# Designing a helical minibinder for RadC

An arginine near the end of a long helix stands out on this site of the gammaproteobacterial DNA repair protein RadC. It lies between a run of hydrophobic side chains and a loop bearing a glutamate.

Target sequence: MATQNYTPAQESVITEALNLIHERATTEDHFITSPSHTFDYFRLFYAGKQDREHFAVMLLDSQHKVLECTVLFSGTIDGAAIYPREIVKAALHANAAAVILAHNHPSGEPKPSTADMRITERINSALALVDIRVLDHVIVGGSCYSFAQSGELPL

Starting binder, 79 residues: MTPEQRDLIELAVKFLEMFIAGHREEIEAKGRPLSQQLERIREAGGVPGLIADWEETKRKLVEDIAMKEKLQAMLAADQ

Computed backbone of the complex, before any changes:
């Protein structure tokens, strides 16, 4: 029965594997080809990051190639802890045309909070002013929640 | 290992298999005769650039296979 945590040696291999997959995601064309690929990538991205909530942004060019995927904020996600200006800065620096937002719920509950909905709307509004689209906001819990698939994405 | 941890490793293997398949296709395309690659030669900065790009793709393939094998060994040892 697989009831034990990774050994230190196993953890090292898993960390190395996740780093390699991240590198490939940001260097290979057409890596993201479907919503399920996106959900699977974020499940891997948040492996080993279940100590708290981490809010990440995936930056995409006009052909939807992944330019970067990085955590911008950590800790309890609420309107005061997330700064749209930092997301706008990251997107402009990378010359992104679109973004996908993500965060995890260590509790496993994938449904968004009211604060999640408000921050998504604020970020969408800020990025719209500079012609950058928010394609989705994905919450990683025991399963993935997609704002786009649920009809909760602004616009 | 928990079932959730095993699932994550299997997911990582799935992504590496996708990259491996892509790199194999790229190596085949990049290894075609030079007459079939005139546009790539210009974009790569000449024949030395084309060779470097082809060698880098092969390096990536070897790296992806090696990582997949490490993960598969972890899955097998968990049995």
């Amino acid at each position: 029965m697989a009831t034990q945590n990774y050994t230190p040696a196993q953890e090292s291999v898993i960390t190395e594997a996740l780093n390699l997959i991240h590198e490939r995601a940001t260097t290979e064309d057409h890596f993201i080809t479907s919503p399920s690929h996106t959900f699977d990538y974020f499940r891997l991205f948040y492996a080993g990051k279940q100590d708290r909530e981490h809010f990440a942004v995936m930056l995409l060019d006009s052909q939807h190639k992944v330019l970067e995927c990085t955590v911008l904020f950590s800790g309890t996600i609420d309107g005061a802890a997330i700064y749209p200006r930092e997301i706008v800065k990251a997107a402009l620096h990378a010359n992104a045309a679109a973004v996908i937002l993500a965060h995890n719920h260590p509790s496993g509950e994938p449904k968004p909070s009211t604060a999640d909905m408000r921050i998504t709307e604020r970020i969408n509004s800020a990025l719209a002013l500079v012609d950058i689209r928010v394609l989705d906001h994905v919450i990683v819990g025991g399963s993935c929640y997609s704002f786009a698939q649920s009809g909760e994405l602004p616009l | 290992m928990t079932p959730e941890q095993r699932d994550l490793i299997e997911l990582a293997v799935k992504f590496l298999e996708m990259f491996i398949a892509g790199h194999r296709e790229e190596i085949e395309a990049k290894g075609r005769p030079l007459s079939q690659q005139l546009e790539r030669i210009r974009e790569a900065g000449g024949v030395p650039g084309l060779i470097a790009d082809w060698e880098e793709t092969k390096r990536k393939l070897v790296e992806d296979i090696a990582m997949k094998e490490k993960l598969q060994a972890m899955l097998a040892a968990d049995q």

All structures and binding effects described here are computed, and none has been measured.

That arginine, target R24, forms salt bridges with E63 and D64 in the binder's helix 3, which also follows the target helix past L20, A17 and V13. Binder helix 1 runs from target Y6 across I21 and L44. Each step mutates the baseline, the best design up to that point.

## Step 1: Q5E and Q37N

Binder Q5, in helix 1, rests against target Y6 and makes a backbone hydrogen bond with it, while Q37, in helix 2, has no steady target contact. With both mutations, predicted binding is improved, and the pair enters the baseline.

E5 touches target Q4 and Y6 and hydrogen-bonds to the N5 backbone; N37 stays off the interface. The new bond may help, but neither mutation is tested alone.

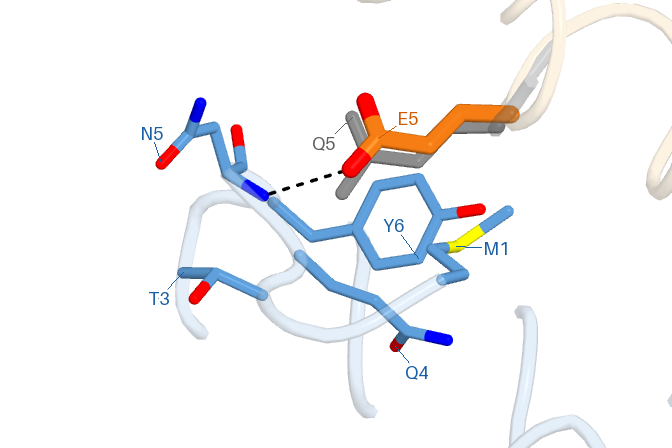
Q5E beside target Q4, N5 and Y6, with the old side chain gray, the new one orange and target residues blue. The close-ups each come from a single predicted structure, whose polar contacts are dashed; the description keeps to bonds found in a majority of the models.

## Step 2: E5F

E5F puts an aromatic ring where the binder's glutamate meets target Q4, N5 and Y6. The mutation is predicted to be harmful, and E5 stays.

F5 reaches target Y6, Q10 and I14 but cannot make the side-chain hydrogen bond. Binder M1 also loses Y6, and M74 loses I14, so the ring may be displacing its neighbors.

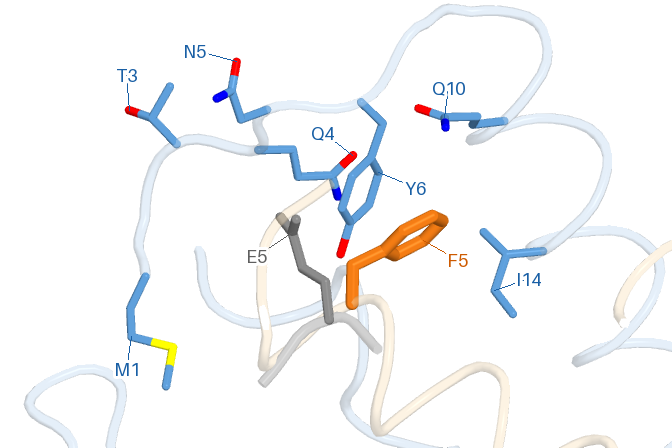
E5F among target Q4, N5, Y6, Q10 and I14.

## Step 3: L8Q and A12E

In binder helix 1, L8 lies against target L44 and A47, and A12 grazes I21 and L44. Predicted binding is greatly reduced when both turn polar, so neither mutation is kept.

The variant has no reliable placement. Burying an amide and a charge against hydrophobic side chains is probably costly, though their shares cannot be separated.

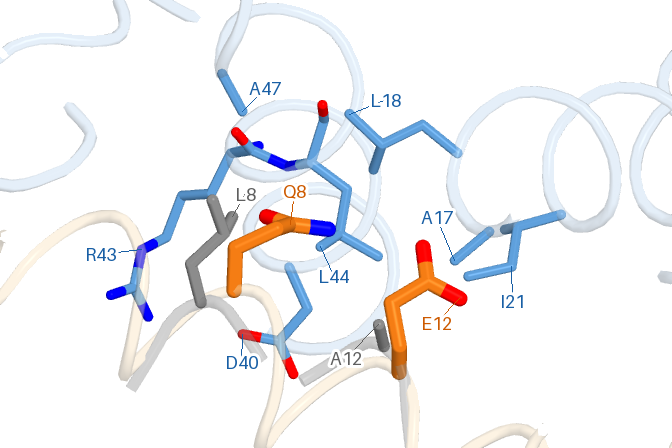
L8Q and A12E, laid onto the earlier pose, with target I21, L44 and A47.

## Step 4: M67R

Binder M67, in helix 3, covers target E16, A17 and L20. Arginine here is predicted to be very harmful and is dropped.

No convincing complex emerges. Although target E16 offers an opposite charge, the A17 and L20 surface likely needs a nonpolar cover.

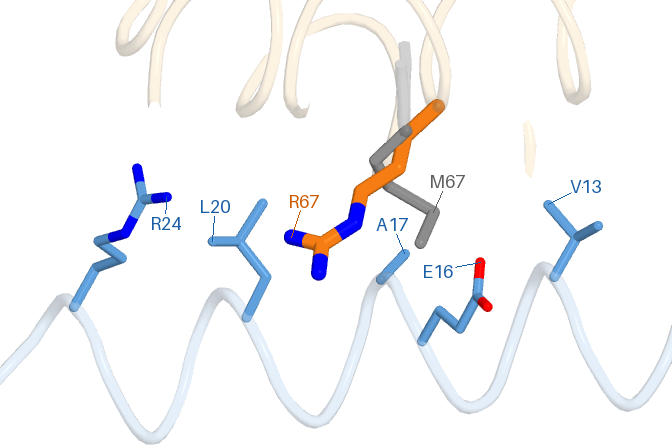
M67R with target E16, A17, L20 and R24.

## Step 5: F15K and D64Y

Binder F15 sits among target I21, D40, Y41 and L44, and binder D64 pairs with target R24. The mutations together leave predicted binding sharply reduced, and the baseline stands.

The pose becomes uncertain. Lysine brings charge to a largely hydrophobic pocket and tyrosine cannot form the salt bridge; either could be responsible.

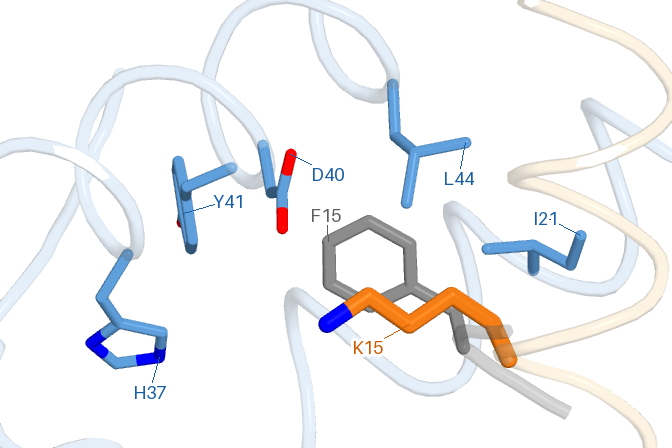
F15K with target I21, D40, Y41 and L44.

## Step 6: E5Q and K14R

E5Q restores the binder's original glutamine beside target Q4, N5 and Y6, while K14R replaces a lysine paired with target D40. Predicted binding is essentially unchanged, so the baseline keeps E5 and K14.

Q5 still touches Y6 and hydrogen-bonds to the Q4 backbone, whereas R14 finds no lasting partner. Unless the effects cancel, the D40 salt bridge is dispensable and glutamine serves about as well as glutamate, which leaves the gain in step 1 hard to assign.

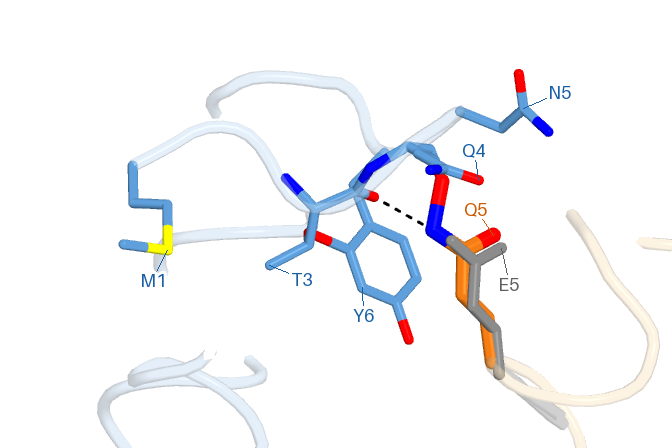
E5Q next to target Q4, N5 and Y6.

## Step 7: F15Q

This time binder F15 alone is mutated, in its pocket of target I21, D40, Y41 and L44. F15Q is predicted to be severely harmful, and the ring is retained.

The binder no longer docks with confidence. This isolates position 15 as important, probably because a smaller, polar side chain cannot fill the hydrophobic space.

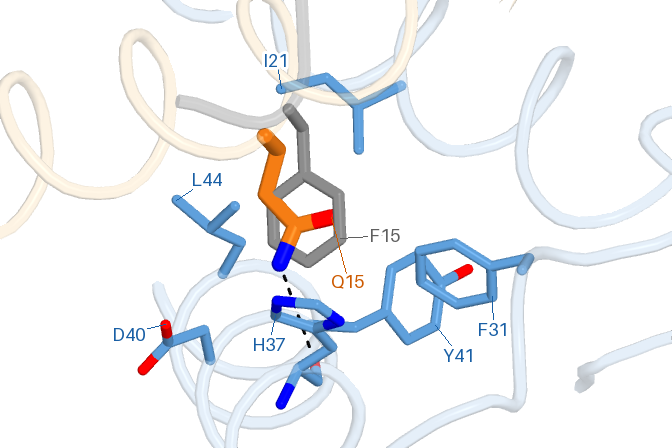
F15Q among target I21, H37, D40, Y41 and L44.

## Step 8: E5V

Valine replaces the binder glutamate that contacts target Q4, N5 and Y6. Predicted binding is reduced, and the mutation is set aside.

V5 touches only Y6, binder M1 loses that tyrosine, and binder R59 approaches the like-charged target R24. As with phenylalanine, the missing hydrogen bond to the target loop is a plausible cause.

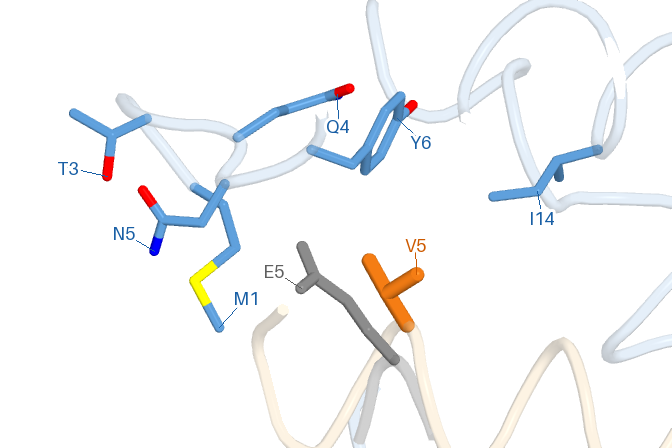
E5V near target Q4, N5 and Y6.

## Step 9: D7G and L11W

Binder D7 forms a salt bridge with target R43, and L11, a helical turn along, nestles against D40, R43 and L44. The pair of mutations is predicted to be highly harmful and goes no further.

No dependable pose is found. Tryptophan may be too bulky here, and glycine both removes the salt bridge and tends to destabilize helices.

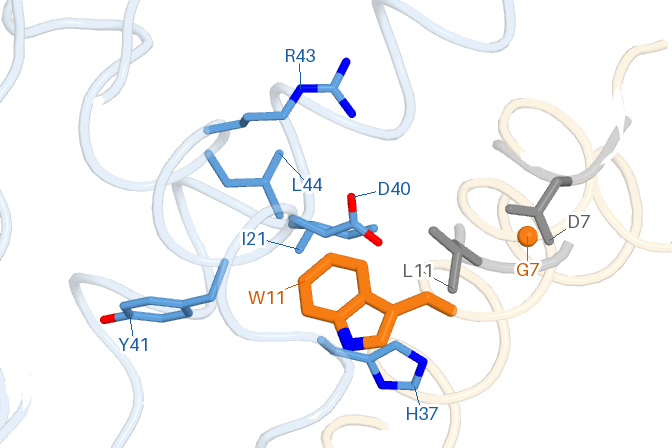
L11W and D7G facing target D40, R43 and L44.

## Step 10: H23G

Binder H23, in helix 1, touches target R24 and E28 and hydrogen-bonds to the latter. With glycine in its place, predicted binding is reduced, so H23 remains.

G23 has no stable contact, although binder D64 now leans on R24. The cost may come from lost packing, a more flexible helix, or both.

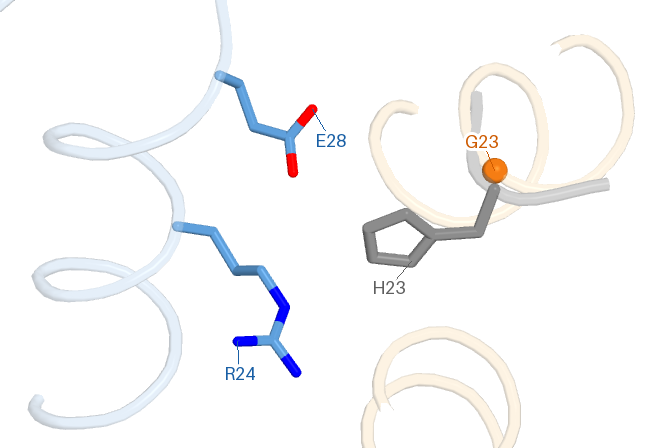
H23G with target R24 and E28.

## Step 11: F15L and L71E

These mutations alter binder F15, set among target I21, D40, Y41 and L44, and helix 3's L71, which covers target A17. The combination is predicted to be harmful and is not adopted.

The binder takes a different pose, with L15 on A17 and E71 off the target. A smaller pocket residue and a charge at a nonpolar contact could each favor that shift.

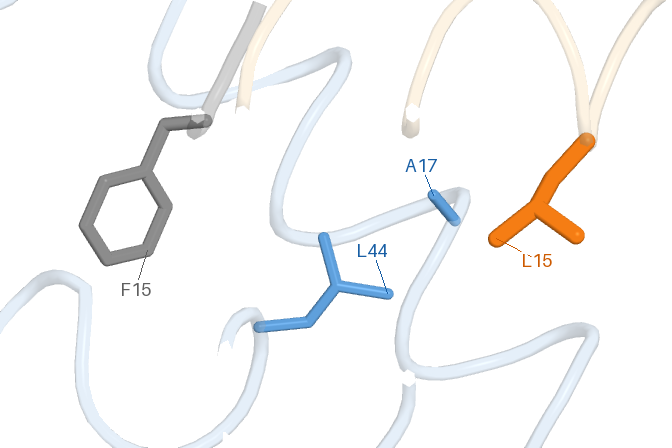
F15L with target A17 and L44, the old binder laid onto the new pose.

## Step 12: R32L

R32 lies in a binder loop and makes no steady contact with the target. With leucine there, predicted binding is greatly improved, and R32L joins the baseline.

L32 does not engage the target either, so contacts cannot explain the gain. An effect on the binder's own fold is one possibility.

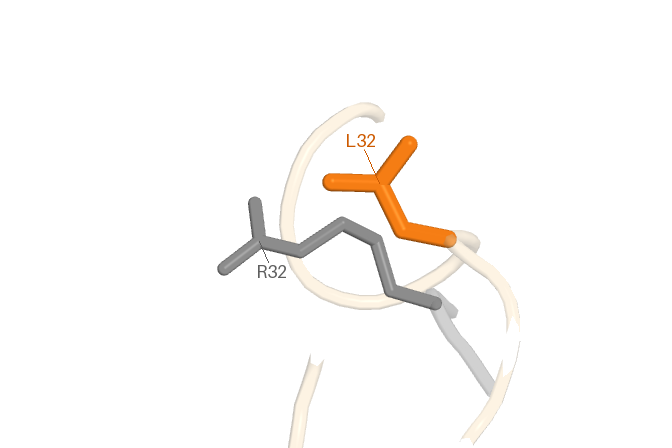
R32L, with no target residue close enough to be drawn.

## Step 13: F15W and E26R

F15W enlarges the binder ring that meets target I21, D40, Y41 and L44, and E26R reverses a binder charge close to target E28. These mutations are predicted to be helpful, and both are carried forward.

W15 keeps the old partners and adds target H30 and H37, while R26 has no steady contact. Binder M18 gains target H37, F19 gains A25 and D64 packs against R24, though H23 loses R24 and its hydrogen bond to E28. A fuller pocket and relief of charge repulsion are both credible reasons, and neither is isolated.

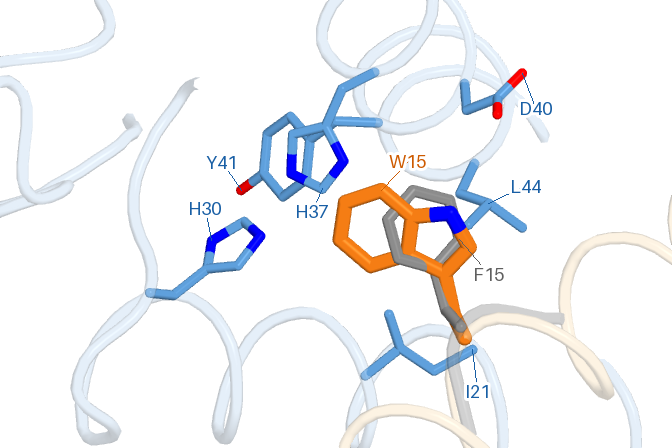
F15W amid target I21, H30, H37, D40, Y41 and L44.

## Step 14: E5I and I9D

In this baseline, binder E5 touches only target Y6, and I9 lies against Y6 and I14. Predicted binding is strongly reduced by the two mutations, which are discarded.

I5 and D9 both touch Y6, and D9 hydrogen-bonds to it but leaves I14. Binder M1 loses Y6 and F19 loses target I21. New contacts from binder D7 to R43 and K60 to E28 do not compensate. A charge beside I14 is probably unfavorable, and a nonpolar residue 5 may add to the cost.

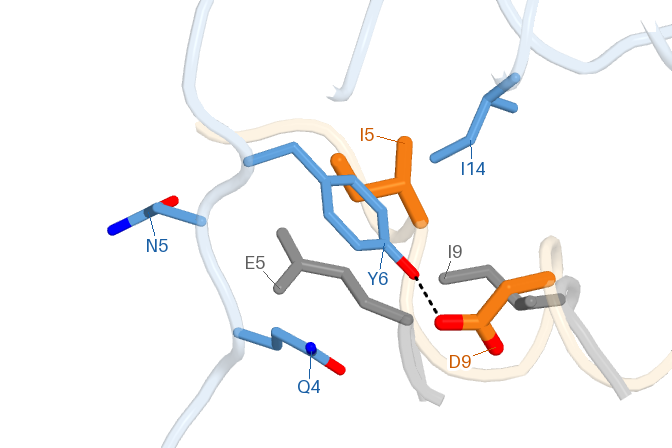
I9D and E5I with target Y6 and I14.

## Step 15: E5D and L11I

E5D shortens the binder side chain on target Y6, and L11I reshapes the one against D40, R43 and L44. Though conservative, the pair is predicted to be harmful, and the baseline holds.

D5 keeps Y6, but I11 loses R43. Binder W15 also loses target D40, and M18 loses H37. Isoleucine's branching may disturb this packing, though the shorter aspartate could contribute.

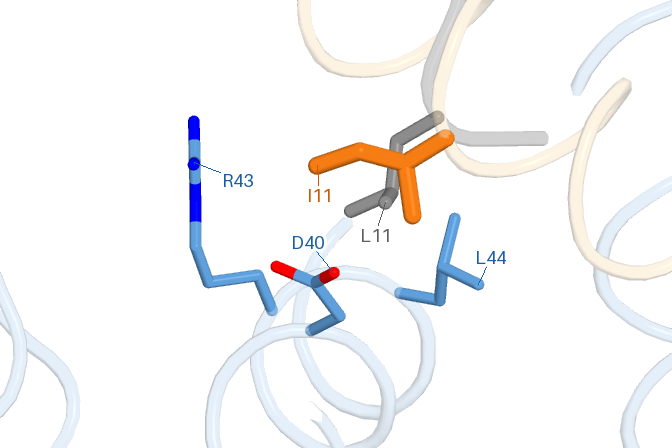
L11I against target D40, R43 and L44.

## Step 16: L11E and F19E

Glutamates replace binder L11, on target D40, R43 and L44, and binder F19, on I21, R24 and A25. Predicted binding is drastically reduced, and both are rejected.

The models settle on no trustworthy arrangement. Each site offers a target arginine, but possible salt bridges apparently cannot repay the lost hydrophobic packing.

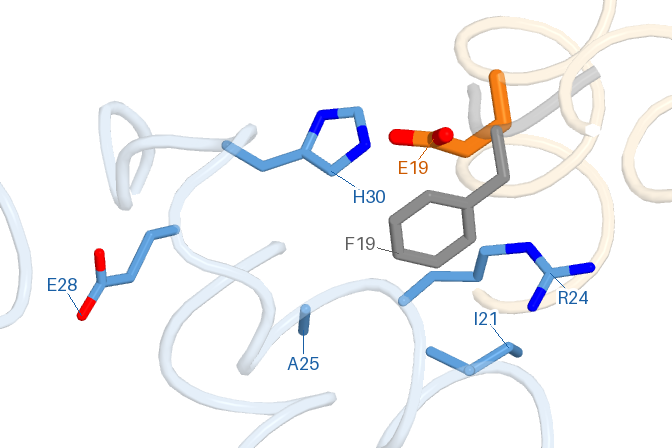
F19E near target I21, R24, A25 and E28.

## Step 17: D7N

Binder D7 only brushes target R43 in this baseline. Removing its charge is predicted to be harmless but brings no clear gain, so D7 stays.

N7 has no persistent contact, suggesting that this edge position contributes little.

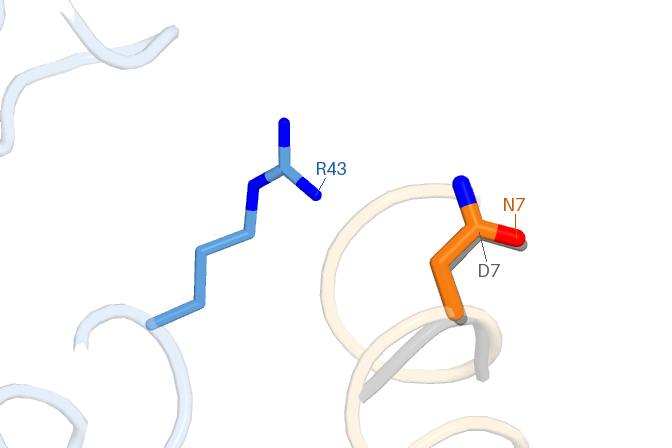
D7N beside target R43.

## The resulting design

The best design is the baseline from step 13, carrying Q5E, F15W, E26R, R32L and Q37N. Its interface is confidently modelled, and predicted binding is greatly improved over the start.

Final sequence: MTPEERDLIELAVKWLEMFIAGHRERIEAKGLPLSQNLERIREAGGVPGLIADWEETKRKLVEDIAMKEKLQAMLAADQ

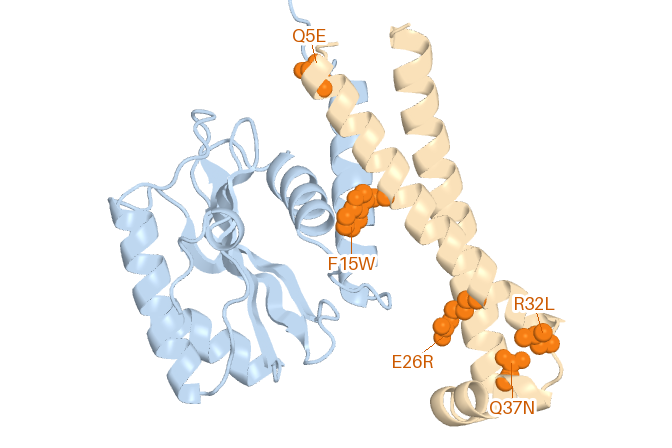
The final complex, with the target pale blue, the binder pale orange and side chains that differ from the start as orange spheres.

## What RadC wants from a binder

The predictions favor a large aromatic at binder position 15, filling the pocket around target I21, Y41 and L44. Tryptophan also reaches H30 and H37, although its gain comes together with E26R. Around it, they favor leucines at 8 and 11, isoleucine at 9 and phenylalanine at 19, with methionine at 67 and leucine at 71 covering the target helix near A17. Only positions 15 and 67 among these are tested alone.

At the rim, the models prefer glutamate or glutamine at binder position 5, beside target Y6, and histidine over glycine at 23. Binder E63 and D64 retain their salt bridges to target R24, whereas the charge pairs at binder positions 7 and 14 look optional. Leucine at 32 is strongly favored despite lying off the interface.

The predictions chiefly disfavor polar or charged side chains on the hydrophobic face, even when an opposite charge lies nearby. Nonpolar residues at position 5 also fare poorly, as does every variant that replaces L11.